# Fitting an antibody to a TipAS domain, side chain by side chain

How does an antibody grip a patch that is partly charged and partly greasy? This site on the TipAS antibiotic-recognition domain-containing protein from Staphylococcus pseudintermedius posed that problem. A largely hydrophobic loop lay alongside helical stretches bearing glutamates, glutamines, a lysine and a histidine. A binder had to cover the loop while compensating the polar groups for any water it displaced.

The target sequence: MLFLLLKTIEEQALPIAHPTAEQAFLAHQNWLKHMVPNYSTDYHQQLADLYIQDSRFSAYYKQYAGEQAPYILNKLIKHYT

The starting antibody Fv: VH: QVQLQESGPGLVKPSETLSLTCTVSGFSISDGALHWVRQAPGKGLEWLGVIQSSRNTFYNTPFTSRLTISVDTSKNQFSLKLSSVTAADTAVYYCARTYQMPYYHWGQGTLVTVSS VL: EIVLTQSPDFQSVTPKEKVTITCRASQSVDLDLHWYQQKPDQSPKLLIKHTSTLVSGIPSRFSGSGSGTDFTLTINSLEAEDAATYYCQQYFVYPLTFGQGTKLEIK

The predicted pose of the binder on its target:
């Protein structure tokens, strides 16, 4: 679901305050809450930076959700946290 | 190369419907979003609305009752219909595409004059 | 709806001088504020995206800054070819909106 939402945001050029963008943020947040023992918004913001700074994280999202996906995800996290 | 070209009548009578077509090339019309923006002579830019690849539309508040934006994928065209026009609707009309956020690719613009 | 208010509406400027144009948003638009240049009888041209990112091919004398509600476009050393009307635009929330424009002329 997250990859489809990120792909939609890129393909339809949706603004960040669009409901689809908020939905993508919540999907990522829920996934993190299940995957890590001590979720915090600070942790989430730090992870957002890795998506654009670490080529392995970037490549993963680009492969499944589109070329702009890591940048869209970074922007979503920075906005909604 | 991404190209957008507006076409339609340059003169429309008051109370009639203004109808314009934007022909696109160099990209899939299913990628990104397609916008109409206008500029009255000597005035600023006014965003009219957008149609997304999903066919969802959003129209600027003053135009919600008069504006229709639609797409014909078989012709690589999208269109604008603005009903009940007045002299205040005289403007240069631009079609534009966004893909990957705010990256507008503009058409050349076409002047539409509303006059008897 | 987010209203964008530019200042000044008009400015007559001497070449080589620094020009500053401001854009104020009625609500925060984060960094989703973009600047366009429009010359007479031409389509608008994107200069700066996301507040401060210079578009490829745009001269480095153009720069942008700001965040939230207060934004600035700067032309460090004005060239004659920079005579144009400049618009800010928010791409943060629908409806998308433009500032009213700032016209620059050469003295």
């Amino acid at each position: 679901m997250l990859f489809l939402l990120l792909k939609t945001i890129e393909e339809q050029a949706l603004p960040i305050a669009h409901p689809t963008a908020e939905q993508a943020f919540l999907a990522h947040q829920n996934w993190l809450k299940h995957m890590v023992p001590n979720y915090s918004t600070d942790y989430h913001q730090q992870l957002a930076d890795l998506y654009i700074q670490d080529s392995r994280f970037s490549a993963y999202y680009k492969q499944y959700a589109g070329e702009q996906a890591p940048y869209i995800l970074n922007k979503l996290i920075k906005h909604y946290t | 190369q991404v190209q957008l070209q507006e076409s339609g009548p340059g003169l429309v009578k008051p109370s009639e419907t203004l109808s314009l077509t934007c022909t696109v090339s160099g990209f899939s019309i299913s990628d990104g979003a397609l916008h109409w923006v206008r500029q009255a002579p000597g005035k600023g830019l006014e965003w009219l609305g957008v149609i997304q690849s999903s066919r969802n539309t959003f129209y600027n508040t003053p135009f919600t009752s008069r504006l229709t934006i639609s797409v014909d994928t078989s012709k690589n065209q999208f269109s604008l219909k603005l009903s009940s026009v007045t002299a205040a609707d005289t403007a240069v009309y631009y079609c534009a595409r966004t893909y990957q956020m705010p990256y507008y690719h503009w058409g050349q613009g076409t002047l539409v004059t509303v006059s008897s | 709806e987010i209203v964008l208010t530019q200042s000044p509406d008009f400015q007559s400027v001497t070449p080589k001088e620094k020009v500053t144009i401001t854009c104020r948003a009625s609500q925060s638009v984060d960094l989703d504020l973009h600047w366009y240049q429009q010359k007479p009888d031409q389509s608008p041209k994107l200069l700066i995206k996301h507040t401060s990112t210079l578009v490829s091919g745009i001269p480095s004398r153009f720069s942008g800054s700001g965040s939230g509600t207060d934004f600035t476009l700067t032309i460090n050393s004005l060239e004659a070819e920079d005579a144009a009307t400049y618009y800010c635009q928010q791409y943060f929330v629908y409806p998308l909106t433009f500032g009213q424009g700032t016209k620059l002329e050469i003295k």

Residues are numbered sequentially along each chain, without an antibody numbering scheme. Every structure here was predicted, and every change in binding was computed from those structures rather than measured. A script chose the mutations and made each variant from the best design so far, the current lead, which at first was the starting Fv.

## Light-chain Y94F

Light-chain Y94, in CDR-L3, rested against P15 and H18 of the target loop. Y94F removed its hydroxyl and kept the ring. Computed binding went down. The variant had no reliable pose, and the hydroxyl had shown no hydrogen bond to the target, so the contacts left the loss unexplained.

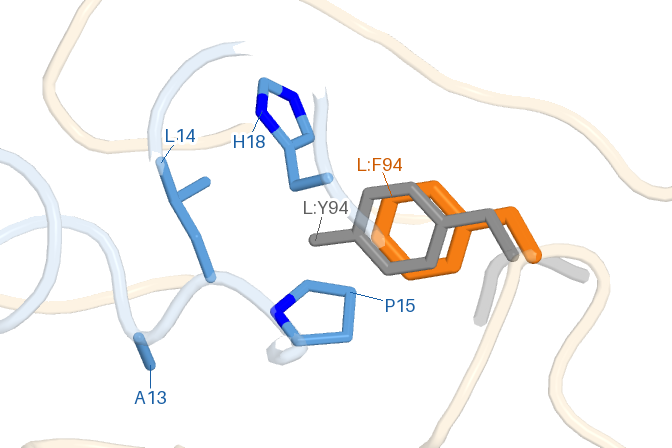
Light-chain Y94F laid onto the earlier design's pose, with the old side chain in gray, the new one in orange and target A13, L14, P15 and H18 in blue. Throughout, dashed lines are the polar contacts of just the one model drawn; only those that persist from model to model count as bonds in the text.

## Light-chain V93F

Next door, light-chain V93 sat against target A17, and V93F exchanged its compact side chain for an aromatic one. The predicted loss was large. The complex could not be modelled with confidence, but the ring may have been too bulky for a spot so close to the loop.

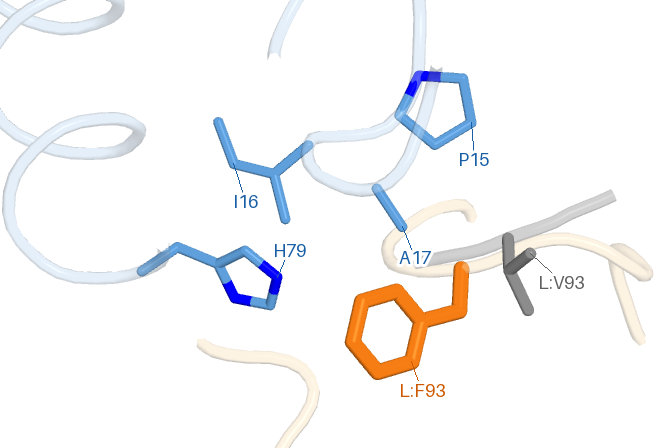
Light-chain V93F beside target P15, I16, A17 and H79.

## Light-chain Y94R

Y94R put a flexible, positively charged arginine in place of the tyrosine lying against target P15 and H18. Predicted binding was sharply reduced, and no dependable pose emerged. Since phenylalanine had cost less, the aromatic ring probably supplied packing that arginine could not.

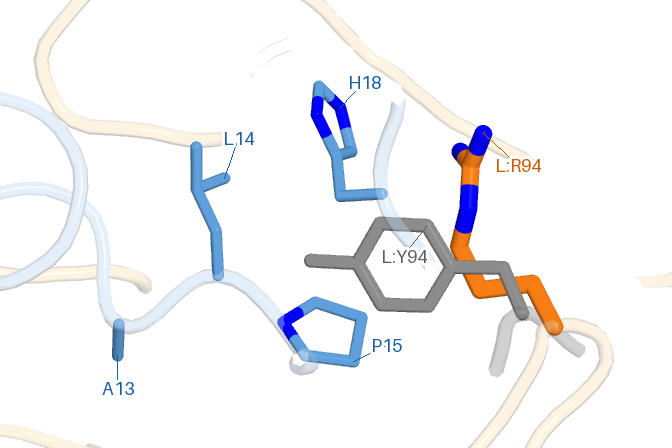
Light-chain Y94R laid onto the earlier design's pose, near target A13, L14, P15 and H18.

## Heavy-chain T98K + light-chain D30H

Heavy-chain T98, in CDR-H3, only grazed target A13, while light-chain D30, in CDR-L1, hydrogen-bonded to target H79. With T98K + D30H, computed binding went down steeply. The resulting geometry was uncertain. Lysine may have crowded the loop, or histidine may have disrupted the bond to H79, but the two effects could not be separated.

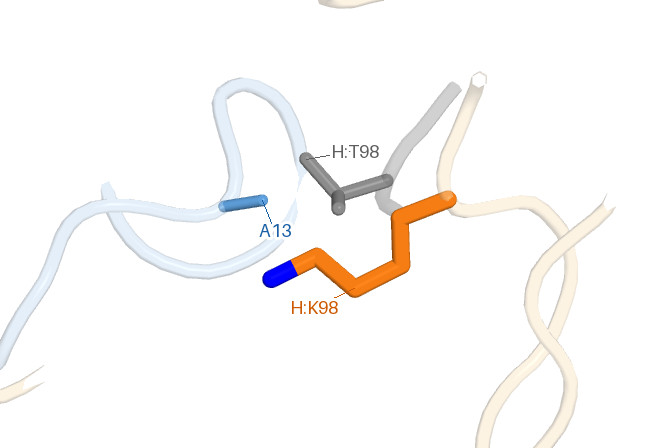
Heavy-chain T98K laid onto the earlier design's pose, next to target A13.

## Light-chain D30G

D30G deleted the light-chain side chain that hydrogen-bonded to target H79. This was predicted to be harmful. There was no trustworthy pose to inspect, though losing the carboxylate was a plausible cause, and glycine may also have loosened CDR-L1.

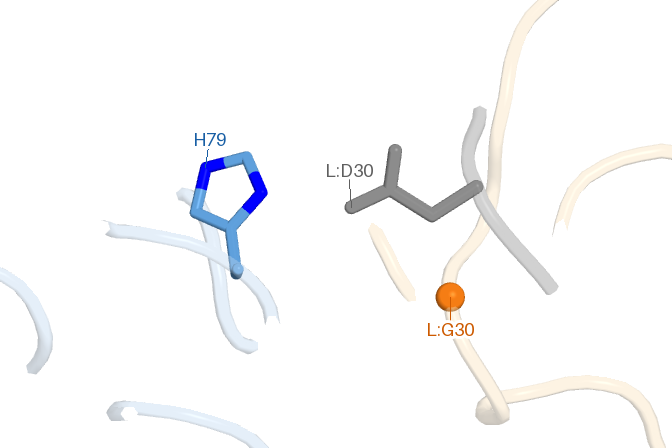
Light-chain D30G with target H79.

## Light-chain L31D

Light-chain L31, also in CDR-L1, had no consistent contact with the target. L31D traded its hydrocarbon for a short acidic side chain. Predicted binding was improved, and this variant became the current lead.

The new aspartate formed a salt bridge with target K75, a helical lysine that had paired with light-chain D32 in the starting design. The gain likely came from giving an idle position a charge complementary to the nearby target surface.

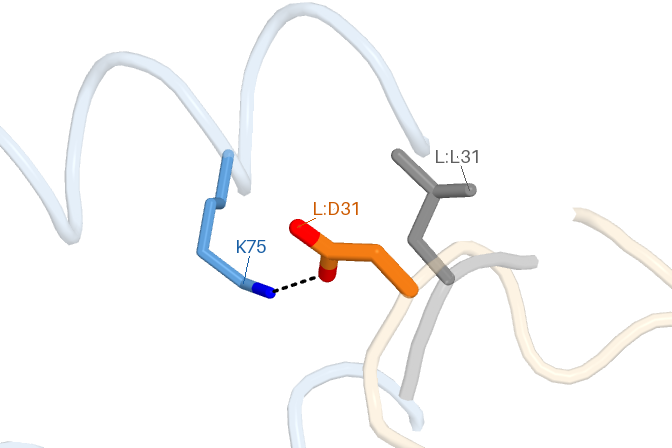
Light-chain L31D with target K75.

## Light-chain F92W

Light-chain F92, in CDR-L3, leaned on target A17 and H79, and its backbone hydrogen-bonded to that of A17. Enlarging the ring with F92W brought a predicted loss.

Tryptophan kept the backbone bond and touched target I16 and H79, but no longer packed against A17. Nearby, light-chain D30 gave up its hydrogen bond to target H79 and formed a salt bridge with K75. The larger ring seemed to have rearranged its surroundings at a cost the new salt bridge did not repay.

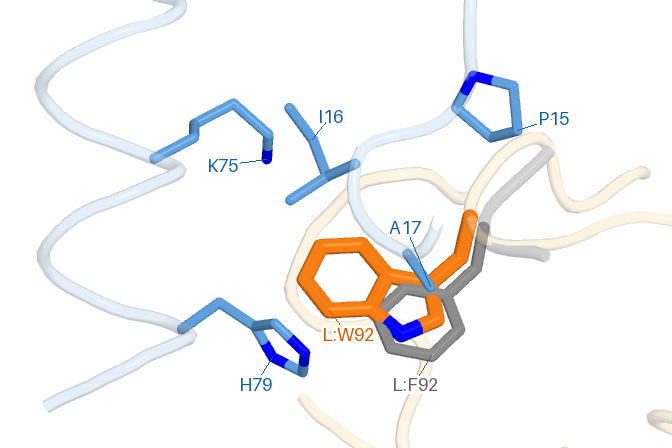
Light-chain F92W among target P15, I16, A17, K75 and H79.

## Heavy-chain S53N + Q100R

Heavy-chain S53, in CDR-H2, hydrogen-bonded to target Q12. Heavy-chain Q100, in CDR-H3, lay against target E10 and hydrogen-bonded to it, including backbone to backbone. With S53N + Q100R, computed binding went up, and both mutations joined light-chain L31D in the current lead.

R100 still lay against E10 and now formed a salt bridge with it, whereas N53 only brushed Q12. Pairing a positive charge with the glutamate was the likelier source of the gain, but neither mutation was tested alone.

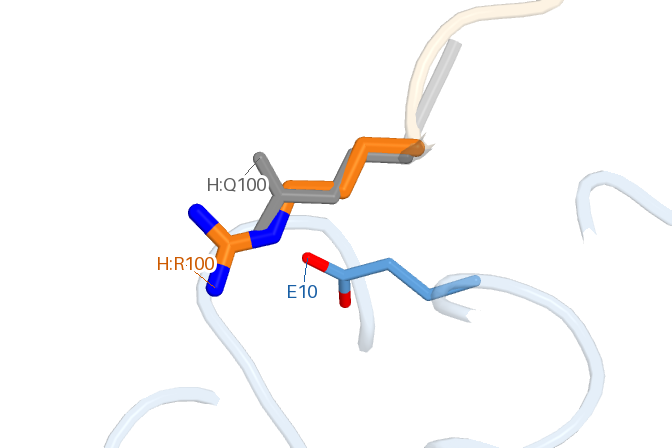
Heavy-chain Q100R with target E10.

## Heavy-chain A33Y

Heavy-chain A33, in CDR-H1, made only glancing contact with target Q12 and A13. A33Y replaced its methyl group with a much larger aromatic side chain. The result was a large predicted loss, with no convincing pose. Tyrosine probably did not fit, since light contact need not mean spare room.

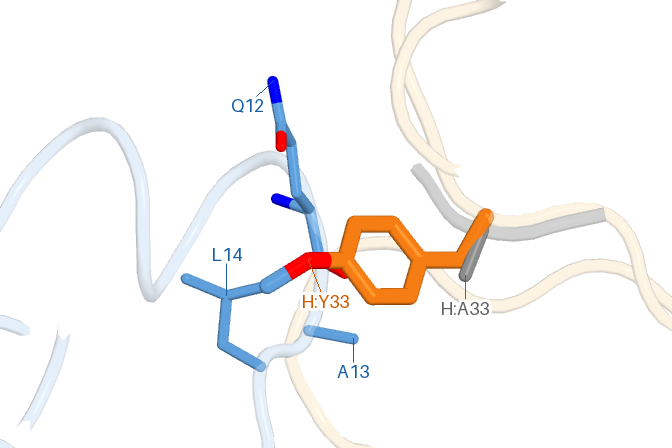
Heavy-chain A33Y near target Q12, A13 and L14.

## Light-chain V93L

V93L added one carbon to the light-chain side chain touching target A17. Predicted binding was reduced. Leucine still met A17, and light-chain D30 gained packing against target H79, but heavy-chain R100 lost its packing against target E10. A longer residue may have nudged the whole interface, which would fit the heavier penalty for phenylalanine here.

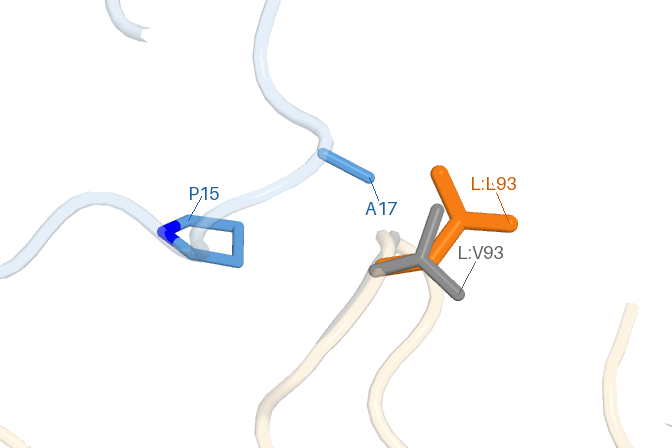
Light-chain V93L beside target P15 and A17.

## Light-chain Y94L

Y94L offered a branched aliphatic side chain where the light-chain tyrosine spanned target P15 and H18. It was predicted to be very harmful. Leucine kept the contact with P15 but lost H18. Flat aromatic rings pack well against both proline and histidine, which may explain why leucine and arginine each fared worse than phenylalanine against their respective leads.

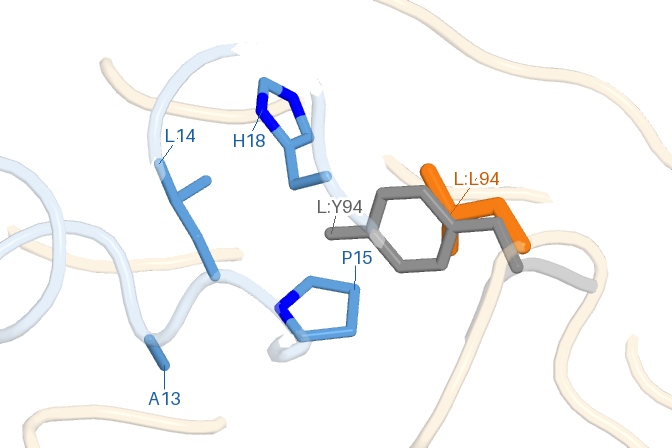
Light-chain Y94L with target A13, L14, P15 and H18.

## Light-chain Y91F

Light-chain Y91, in CDR-L3, nestled against target A13 and P15 and hydrogen-bonded to the A13 backbone. Y91F took away only the hydroxyl. Computed binding fell a long way. No pose was reliable, but phenylalanine cannot make that side-chain hydrogen bond, which suggested that it anchored the target loop.

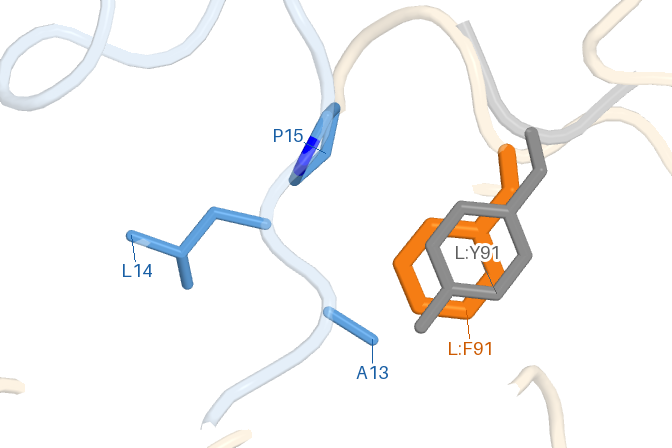
Light-chain Y91F near target A13, L14 and P15.

## Heavy-chain Q52D + Y99S

Heavy-chain Q52, in CDR-H2, hydrogen-bonded to the backbone of target Q12, and heavy-chain Y99, in CDR-H3, pressed against target E11. Q52D + Y99S shortened both side chains, and predicted binding was greatly reduced.

D52 touched Q12 without the hydrogen bond, while S99 lost E11 and merely skimmed target E10 and A13. Either lost contact could have mattered, as could adding negative charge near the target's glutamates.

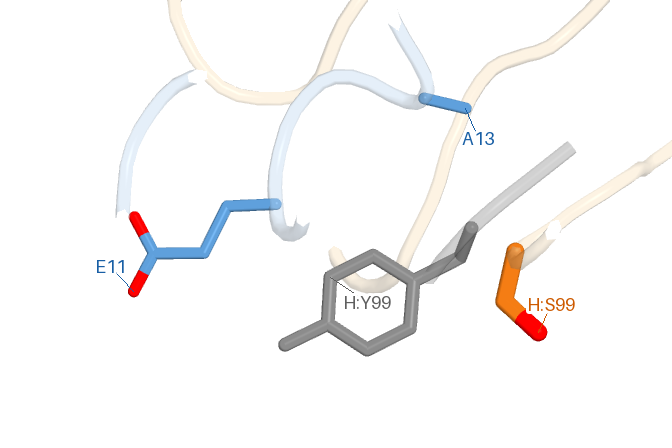
Heavy-chain Y99S with target E11 and A13.

## Light-chain F92L

In the current lead, light-chain F92 contacted target I16, A17 and H79 and made backbone hydrogen bonds with I16 and A17. F92L made it smaller but still hydrophobic. This gave a predicted gain, and the variant took over as the current lead.

Leucine preserved the backbone bonds and the packing against I16 and H79, though not against A17. Light-chain D30 also gained packing against H79. Where tryptophan had disturbed that pair, the slimmer leucine may have let it settle closer.

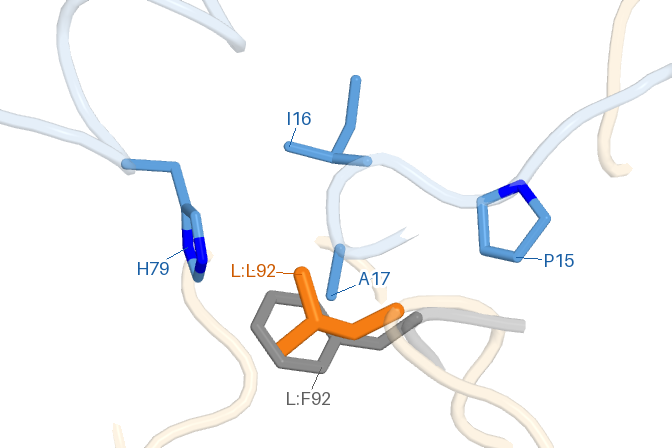
Light-chain F92L among target P15, I16, A17 and H79.

## Light-chain L92G

L92G removed the side chain lying against target I16 and H79, at a position whose backbone bonded to I16 and A17. Computed binding dropped sharply, and the variant could not be placed confidently on the target. Glycine can make the same backbone bonds in principle, so the leucine was probably needed for packing and for holding that backbone steady.

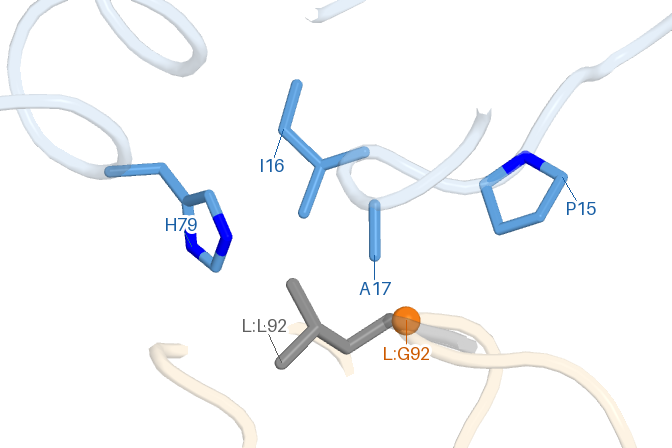
Light-chain L92G with target P15, I16, A17 and H79.

## The resulting design

The best design overall carried light-chain L31D + F92L and heavy-chain S53N + Q100R. Its modelled interface was confident, and its predicted gain over the start was large.

Its sequence: VH: QVQLQESGPGLVKPSETLSLTCTVSGFSISDGALHWVRQAPGKGLEWLGVIQNSRNTFYNTPFTSRLTISVDTSKNQFSLKLSSVTAADTAVYYCARTYRMPYYHWGQGTLVTVSS VL: EIVLTQSPDFQSVTPKEKVTITCRASQSVDDDLHWYQQKPDQSPKLLIKHTSTLVSGIPSRFSGSGSGTDFTLTINSLEAEDAATYYCQQYLVYPLTFGQGTKLEIK

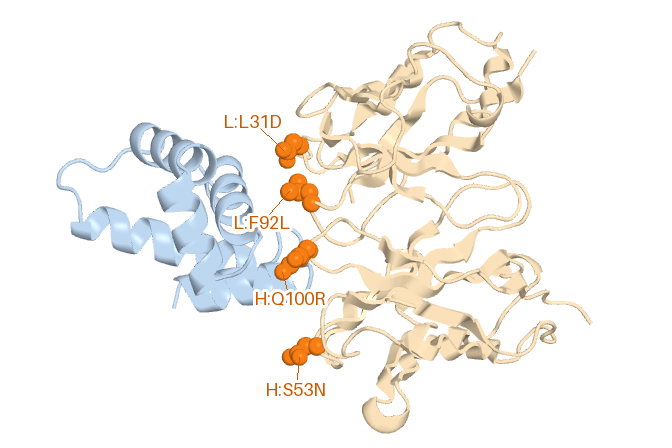
The whole final complex, with the target in pale blue, the binder in pale orange and side chains that differ from the start as orange spheres.

## What this target wants from a binder

Along the target loop, the predictions favored a closely fitted light-chain CDR-L3: tyrosine at 91 to hydrogen-bond to the A13 backbone, a medium-sized hydrophobic leucine at 92 against I16 and H79, compact valine at 93 against A17, and tyrosine at 94 across P15 and H18.

On the helices, they favored complementary polar groups, with light-chain D30 and D31 facing target H79 and K75. The preferred heavy chain set R100 against target E10, Y99 against E11 and Q52 at the Q12 backbone, although the evidence for all three came from paired mutations. Heavy-chain G32, never varied, added a backbone bond to target E11.

The predictions argued against extra bulk at heavy-chain 33 and light-chain 92 or 93, against glycine at light-chain 30 or 92, and against replacing light-chain Y91 or Y94, even with phenylalanine.